The target is the RNA polymerase sigma24 factor from Micromonosporaceae.

Target sequence: MNQRDEEEFREFVAGRMESLRGLAYLTCGDWQAAEDAVSTALSKLYVHWSRVSAPYNYVRRSVVHAAIDETRRPWRRERSTSPDLLDRPAPGRIDAGDDHAHVREALLRVPRGQRAVLVLRFYEELSVEETARVLGRSTGTVKSQTAKGLEALRAALGSHDFHAAIG

Starting binder: SEEEIMEELNRSAEEAIRAMPRRDREIFLMFYRRYRRAFGGQVPRDELYKIAAVFFVASREVEEYERRHGYRRRR

A model of the two together, with the target as the first chain:
């Protein structure tokens, strides 16, 4: 909690914010919830900074748990009025934005525990072993959840044309 | 090479990837090559491009959010 520890923490965070926000968003599906999850996780890391030997694993775990908690809250509905304030443009022409919404929906249809594994394995590019350490699961569980997650993702994409998905 | 990757793909996937704007295609193929190198023995090749597509799109979406909110500097 001294001045040098705070400086180290700040430098650590500055280099990793995009990755942490992406991890949160891809896990929970909502940008506001993702920002809240990251803020919560960083607050926990800050408190424990001097005692944590693997801070990136720690904060990734914290982000995933916080993001999953955001999806469990009963009052949070996917039809939140917050997105309305973005003045979503009236769709005059189909473009890549529609395809991106399609792909995002497919990922969100993967059960959230499996989805977290997929995001760590493919967005964060962690090994099975690294993913297991982050999540506190066995490597066997991570392998199983990767396989199940990929199957669920493939099924969700199979309901939409691959051309439209990457478009 | 791009041709070697296209030979691994079914026709539908090949057509979709060739239809992408060139810059997007190059970025997508960068993800595909990376995943093939990292996960090729763990994921069937005929499914690997779908995963690359999901996370290519996801990466683009995160980048756009970061830019729109001033988190990234673009020169």
């Amino acid at each position: 909690m001294n001045q040098r520890d705070e400086e180290e923490f700040r430098e650590f965070v500055a280099g990793r914010m995009e990755s942490l926000r992406g991890l949160a968003y891809l896990t929970c599906g909502d940008w506001q919830a993702a920002e809240d999850a990251v803020s919560t996780a960083l607050s926990k890391l800050y408190v424990h900074w001097s005692r944590v030997s693997a801070p990136y694993n720690y904060v990734r775990r914290s982000v995933v748990h916080a993001a999953i908690d955001e999806t469990r809250r009963p009052w949070r509905r996917e039809r939140s009025t917050s997105p309305d304030l973005l003045d979503r443009p009236a769709p005059g022409r189909i473009d890549a934005g529609d395809d991106h919404a399609h792909v995002r929906e497919a990922l969100l249809r993967v059960p959230r525990g499996q989805r977290a594994v997929l995001v760590l394995r493919f967005y964060e590019e962690l090994s099975v072993e690294e993913t297991a350490r982050v999540l506190g699961r066995s490597t066997g569980t991570v392998k199983s959840q990767t396989a199940k997650g990929l199957e669920a993702l493939r099924a969700a994409l199979g309901s939409h044309d691959f051309h439209a998905a990457i478009g | 090479s791009e041709e070697e990757i296209m030979e691994e793909l079914n026709r539908s996937a090949e057509e979709a990837i060739r239809a992408m704007p060139r810059r997007d295609r190059e970025i997508f193929l960068m993800f595909y090559r990376r995943y093939r190198r990292a996960f090729g023995g763990q994921v069937p090749r005929d499914e690997l491009y779908k995963i690359a597509a999901v996370f290519f799109v996801a990466s683009r979406e995160v980048e756009e959010y970061e830019r729109r909110h001033g988190y990234r500097r673009r020169r």

All structures and binding outcomes here come from prediction, and none has been measured.

Round 1 mutates the binder from D to Y at position 46 and A to G at position 58. D46 has no steady partner, while A58 rests on target L26. Carrying both mutations, the binder is predicted to bind more strongly than the start, and it becomes the baseline. Y46 lies against target F162 and hydrogen bonds to its backbone, which plausibly outweighs G58 nearly letting go of L26.

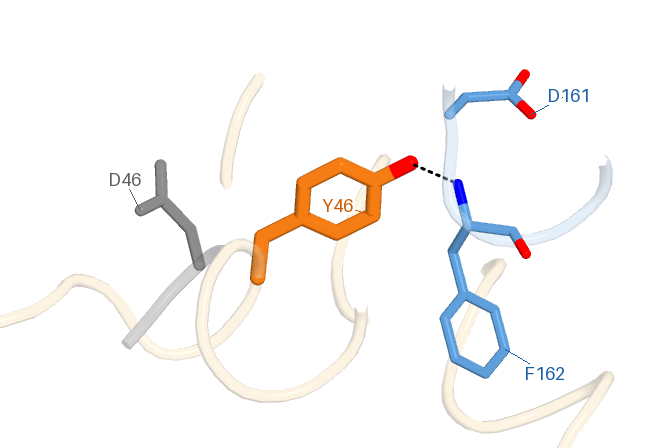
D to Y at position 46, with the old side chain gray, the new one orange, and target D161 and F162 blue. Each close-up shows one of several predicted models, with close polar atoms joined by dashes; the text goes by what most predictions agree on, which may be fewer bonds.

Round 2 tries I to L at position 51 and E to A at position 66. I51 touches target L150, and E66 forms a salt bridge with target R21 beside the like-charged E18. With these installed, the binder is expected to prove far inferior. No reliable pose emerges. Alanine removes a repulsion, but losing the bridge may cost more.

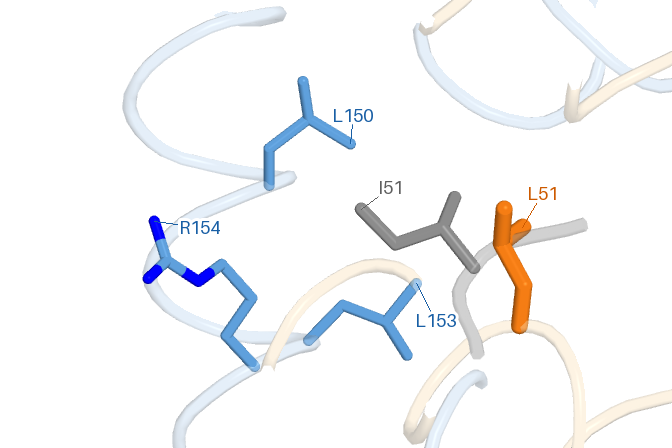
I to L at position 51, with target L150, L153 and R154.

Round 3 combines Y to F at position 35, F to M at position 39 and V to Y at position 54. On the target, Y35 hydrogen bonds to the F122 backbone, F39 covers F122, T146 and L150, and V54 meets V103, L153 and L157. Of the two, baseline and variant, neither is the better predicted binder, so the baseline stays. F35 gains target L150, M39 keeps only L150, and Y54 reaches target V103, A106 and L107. Hydrophobic contact seems simply to be redistributed.

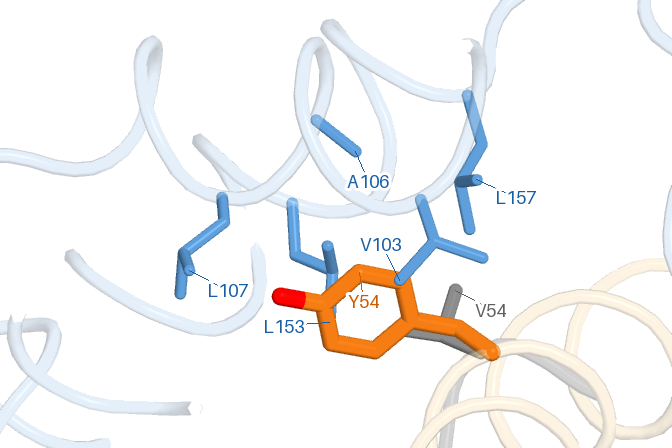
V to Y at position 54, with target V103, A106, L107, L153 and L157.

Round 4 puts S to Y at position 12 and A to Y at position 13 in the first helix. S12 hydrogen bonds to target H163, and A13 sits against target F162. The pair leaves the binder far weaker in prediction. The pose shifts, neither tyrosine finds a steady partner, and binder Y46 loses F162. There is probably too little room for both rings.

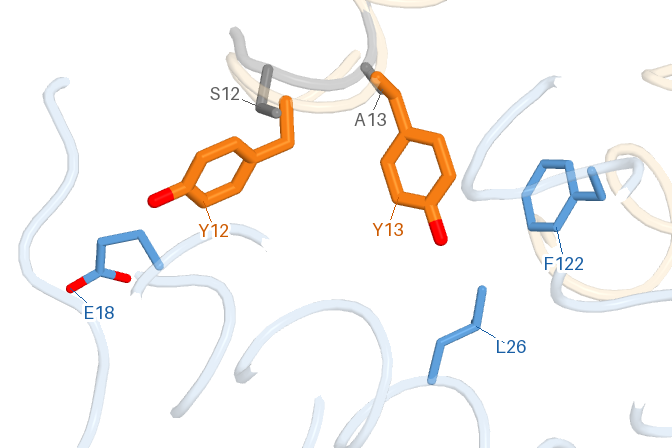
S to Y at position 12 and A to Y at position 13, with target E18, L26 and F122.

Round 5 makes Y to V at position 49, F to V at position 55 and Y to D at position 65. Y49 touches target F162, F55 nestles among target L107, L118, V119, F122 and Y123, and Y65 meets target W31 and hydrogen bonds to E35. When it comes to this trio, predicted binding gets far worse. The binder cannot be placed confidently, likely because so much aromatic surface disappears at once.

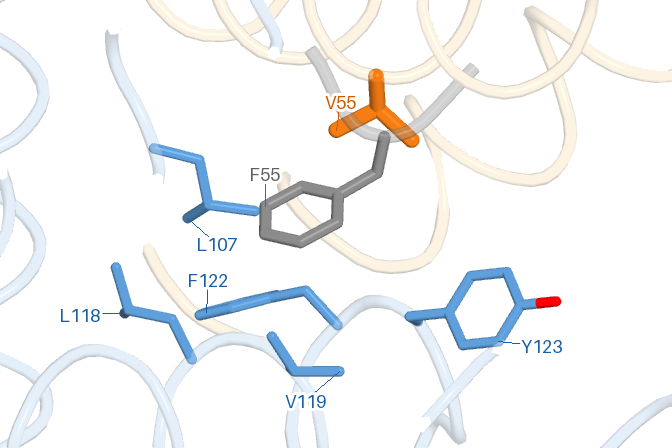
F to V at position 55, with target L107, L118, V119, F122 and Y123.

Round 6 tests S to N at position 59 and R to Q at position 75. S59 grazes target Y123, and R75 has no lasting contact. Carrying these, the binder forms a modelled interaction that about matches the baseline's, and neither is kept. N59 settles against Y123, apparently to little benefit, while Q75 stays free.

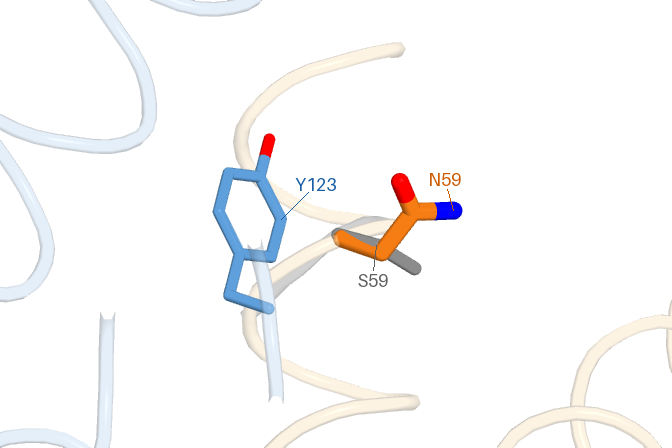
S to N at position 59, with target Y123.

Round 7 brings F to H at position 39, V to W at position 54 and Y to F at position 65. The old residues touch the target around F122, V103 and W31, respectively. With all three installed, the binder is predicted to be far inferior, and its pose is uncertain. Histidine's polarity, tryptophan's bulk or the missing hydroxyl for target E35 could each be responsible.

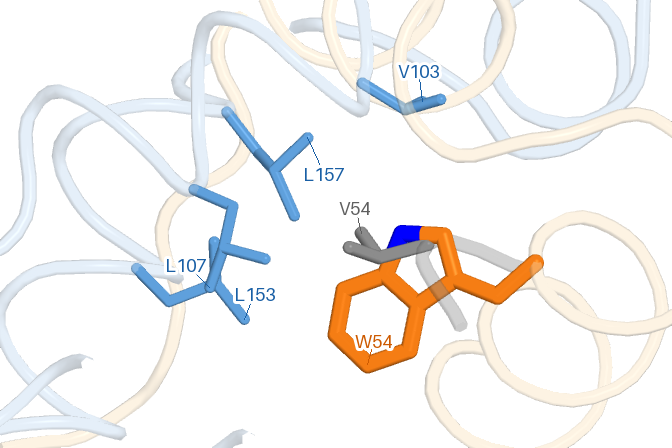
V to W at position 54, with target V103, L107, L153 and L157.

Round 8 pairs R to L at position 34 with F to Y at position 39. R34 hydrogen bonds to the backbone of target E125, and F39 lies on target F122, T146 and L150. Of the two designs, the better predicted binder is the baseline, by far. The variant has no dependable pose. Leucine's side chain cannot hydrogen bond, and tyrosine's hydroxyl may fit poorly in a largely nonpolar patch.

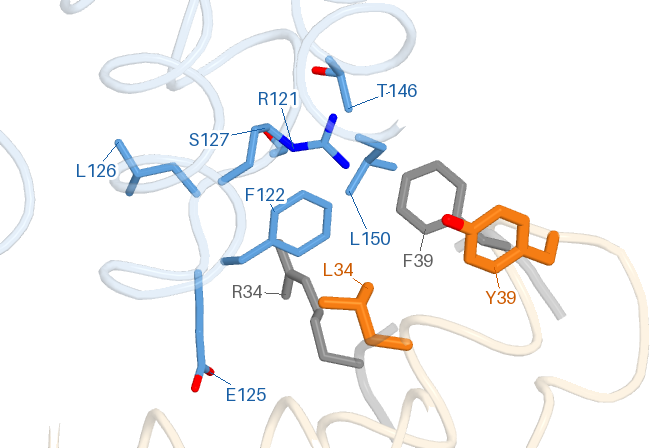
R to L at position 34 and F to Y at position 39, with target F122, E125, T146 and L150.

Round 9 makes V to I at position 62, Y to I at position 65 and E to D at position 66. V62 touches target G22 and W31, Y65 target W31 and E35, and E66 target E18 and R21. These mutations leave the binder far weaker by prediction, with no settled placement. Isoleucine cannot replace the tyrosine's hydrogen bond, and aspartate may fall short of R21.

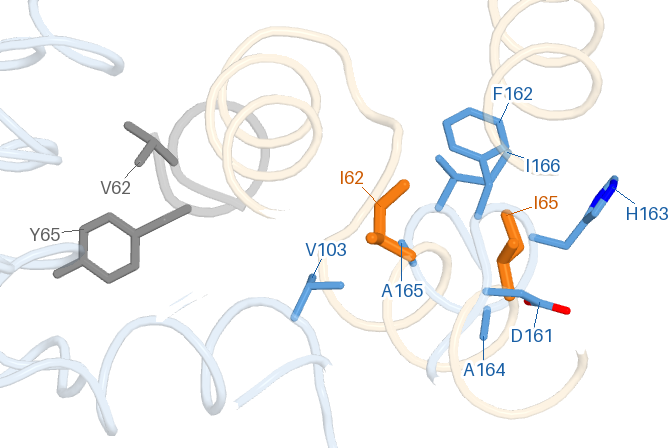
V to I at position 62 and Y to I at position 65, with target V103, F162, H163 and I166.

Round 10 tries V to F at position 62, E to Q at position 63 and Y to E at position 71. V62 sits on target G22 and W31, E63 brushes target E18, and Y71 touches target R21 and hydrogen bonds to E35. As for this set, computed binding gets far worse. F62 adds contact with E18 and R21 and Q63 still only brushes E18, but E71 has no steady partner. Binder Y35 also loses its hydrogen bond to target F122, and binder E47 its salt bridge to target R154. These losses may outweigh the extra packing.

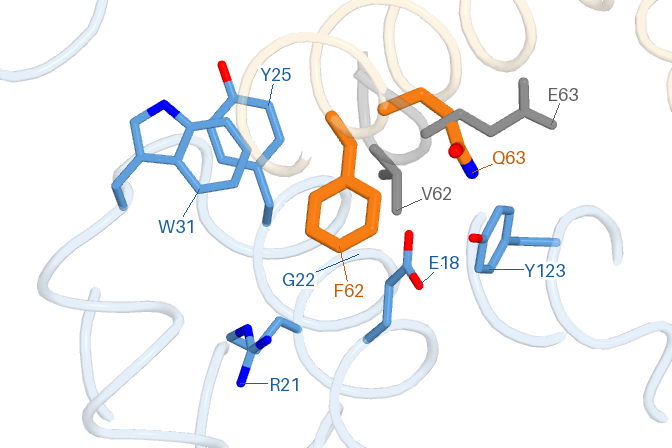
V to F at position 62 and E to Q at position 63, with target E18, R21, G22 and W31.

Round 11 combines Y to K at position 35, I to W at position 51 and F to M at position 55. Y35 bonds to target F122, I51 touches target L150, and F55 fills the patch around target L118. Carrying these, the binder forms a weaker predicted interaction than the baseline. W51 keeps L150, but K35 drops the hydrogen bond and M55 misses target L107 and V119, which suggests a looser fit.

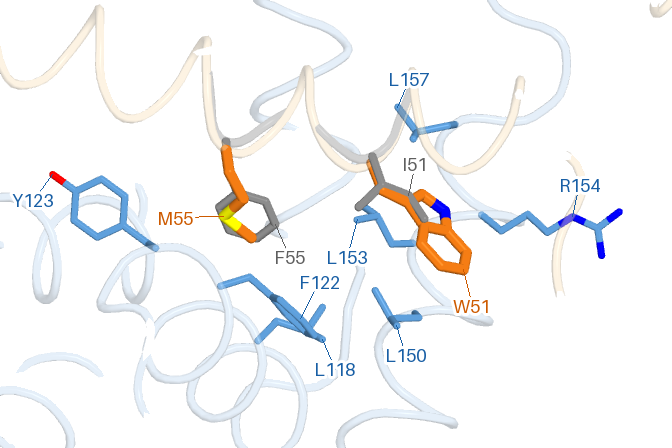
I to W at position 51 and F to M at position 55, with target L118, F122, Y123 and L150.

Round 12 tests F to E at position 31 and F to I at position 39. F31 skims target F122, Y123 and E125, while F39 covers target F122, T146 and L150. With both installed, the binder is expected to prove far inferior. No convincing pose appears. Glutamate may be repelled by E125, and branched isoleucine may lack the ring's reach.

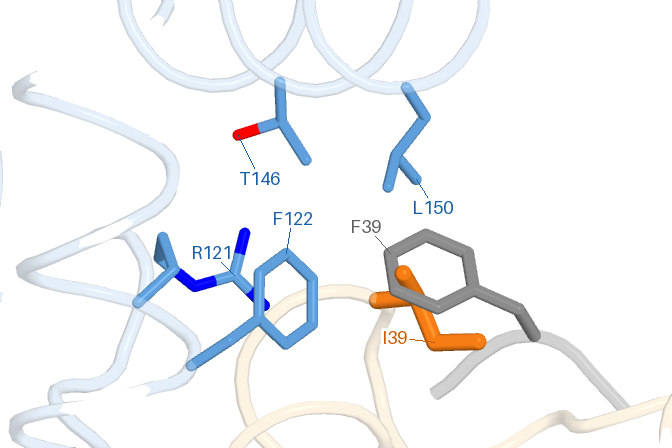
F to I at position 39, with target R121, F122, T146 and L150.

Round 13 makes R to K at position 34 and E to Q at position 61. R34 bonds to the target E125 backbone, and E61 touches target Y25 and forms a salt bridge with R104. Between baseline and variant, prediction favors neither, so the baseline stands. K34 pairs with E125's charge, while Q61 keeps Y25 and hydrogen bonds to target D98. These may offset the lost bridges to target R104 and, from binder E47, to target R154.

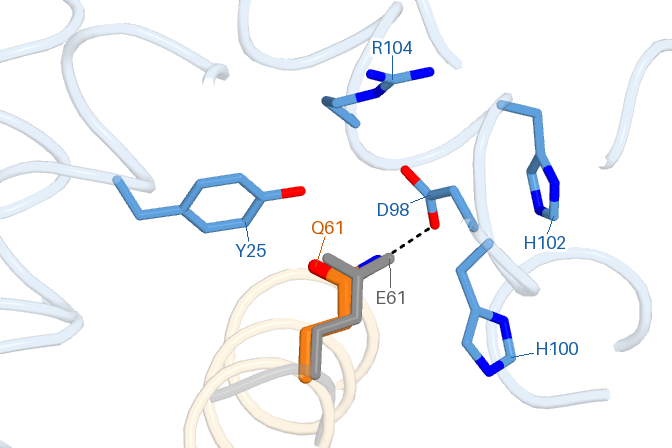
E to Q at position 61, with target Y25, D98 and R104.

Round 14 tries E to D at position 61 and E to F at position 66. These glutamates pair with target R104 and R21, respectively. The mutations leave the binder far weaker in the model, without a trustworthy pose. Shortening one acid and removing the other could break both salt bridges.

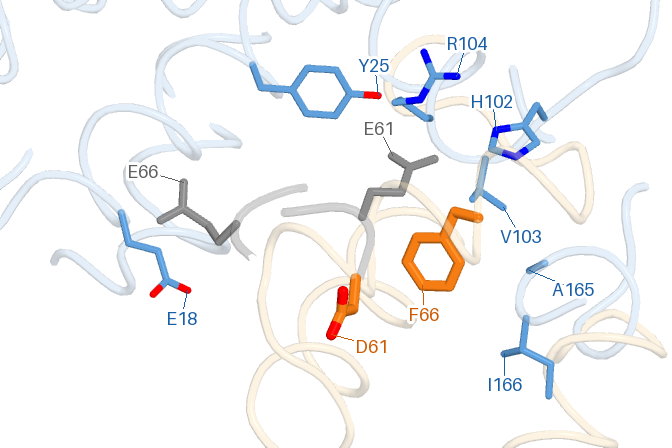
E to D at position 61 and E to F at position 66, with target E18, Y25 and R104.

Round 15 combines Y to F at position 35, E to Q at position 61 and R to D at position 75. Y35 bonds to target F122, E61 meets target Y25 and R104, and R75 has no steady partner. When it comes to this combination, predicted binding gets better, and the variant becomes the baseline. F35 spans target F122 and L150, and Q61 hydrogen bonds to target Y25 and touches H100. Binder F31 gains target Y123, binder R34 bonds to the F122 backbone, and D75 stays free. A closer fit of the second helix may help, but F35 and Q61 each appeared in a tie earlier, so the contacts don't fully explain the gain.

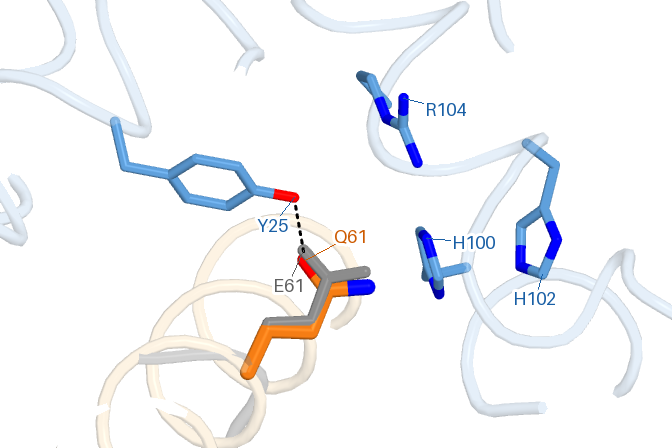
E to Q at position 61, with target Y25, H100 and R104.

Round 16 brings R to V at position 34, A to Y at position 53 and F to I at position 55. R34 now bonds to the target F122 and Y123 backbones and pairs with E125. A53 tucks against target F162, A165 and I166, and F55 against target L118, F122 and Y123. Carrying these mutations, the binder is predicted to bind far more weakly than the baseline. Its placement is unresolved, and lost polar bonds, crowding at 53 and the missing ring at 55 are all plausible causes.

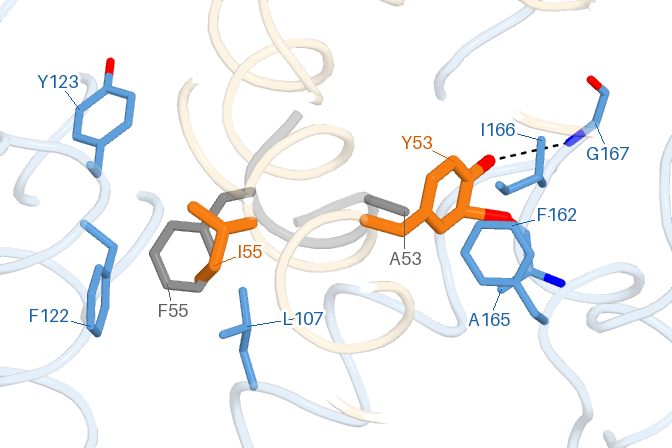
A to Y at position 53 and F to I at position 55, with target F122, Y123, F162 and I166.

Round 17 makes F to N at position 39, V to A at position 43 and Y to L at position 46. F39 covers target F122, T146, A147 and L150, V43 touches target R154, and Y46 holds target F162. With these installed, the binder is expected to be far inferior. It finds no clear pose, perhaps because all three sites give up packing surface.

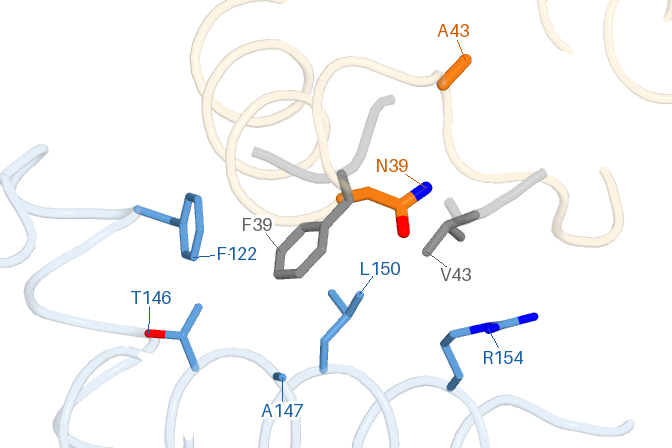
F to N at position 39 and V to A at position 43, with target F122, T146, L150 and R154.

Round 18 pairs F to W at position 35 with V to M at position 54. F35 touches target F122 and L150, and V54 target V103 and L157. Of the two designs, the baseline is by far the better predicted binder. W35 adds target L118, and M54 trades target L157 for L107 and L153, but binder A13, A16 and I17 all lose target F162. The added bulk may displace the first helix, which now leans on target H163 and I166.

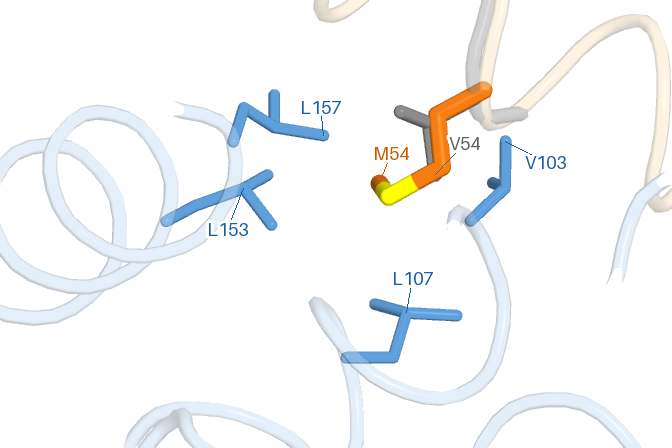
V to M at position 54, with target V103, L107, L153 and L157.

The best design overall is the round 15 variant, which differs from the start by carrying F35, Y46, G58, Q61 and D75. It is predicted to bind far better than the start, with a confidently modelled interface.

Final binder: SEEEIMEELNRSAEEAIRAMPRRDREIFLMFYRRFRRAFGGQVPRYELYKIAAVFFVGSRQVEEYERRHGYRRRD

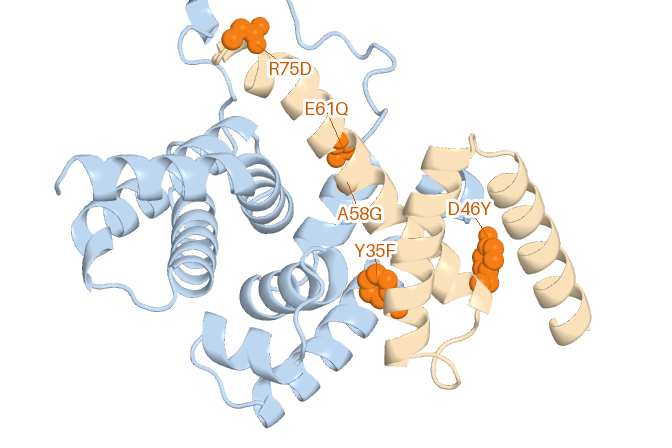
The final complex, with the target pale blue, the binder pale orange and the side chains that differ from the start as orange spheres.

The predictions favor a binder that covers the target's hydrophobic patches with closely sized side chains, though mutations always came in groups, so each position's role is inferred. Around target L118, F122, Y123 and L150, they favor phenylalanines at binder positions 31, 35, 39 and 55, with isoleucine at 51. Target F162 and H163 suit tyrosines at 46 and 49 alongside small residues at 12, 13 and 53. Valine serves at 54 and 62, although tyrosine at 54 is tolerated in a variant that also has methionine at 39.

At the polar edges, they favor a positive residue at binder position 34 for target E125, glutamine or glutamate at 61 for target Y25, tyrosine at 65 for target W31 and E35, and glutamate at 66 for target R21. They argue against stripping the rings from 55 or 65, shortening or removing the acid at 66, putting nonpolar residues at 34 and crowding the small positions near target F162.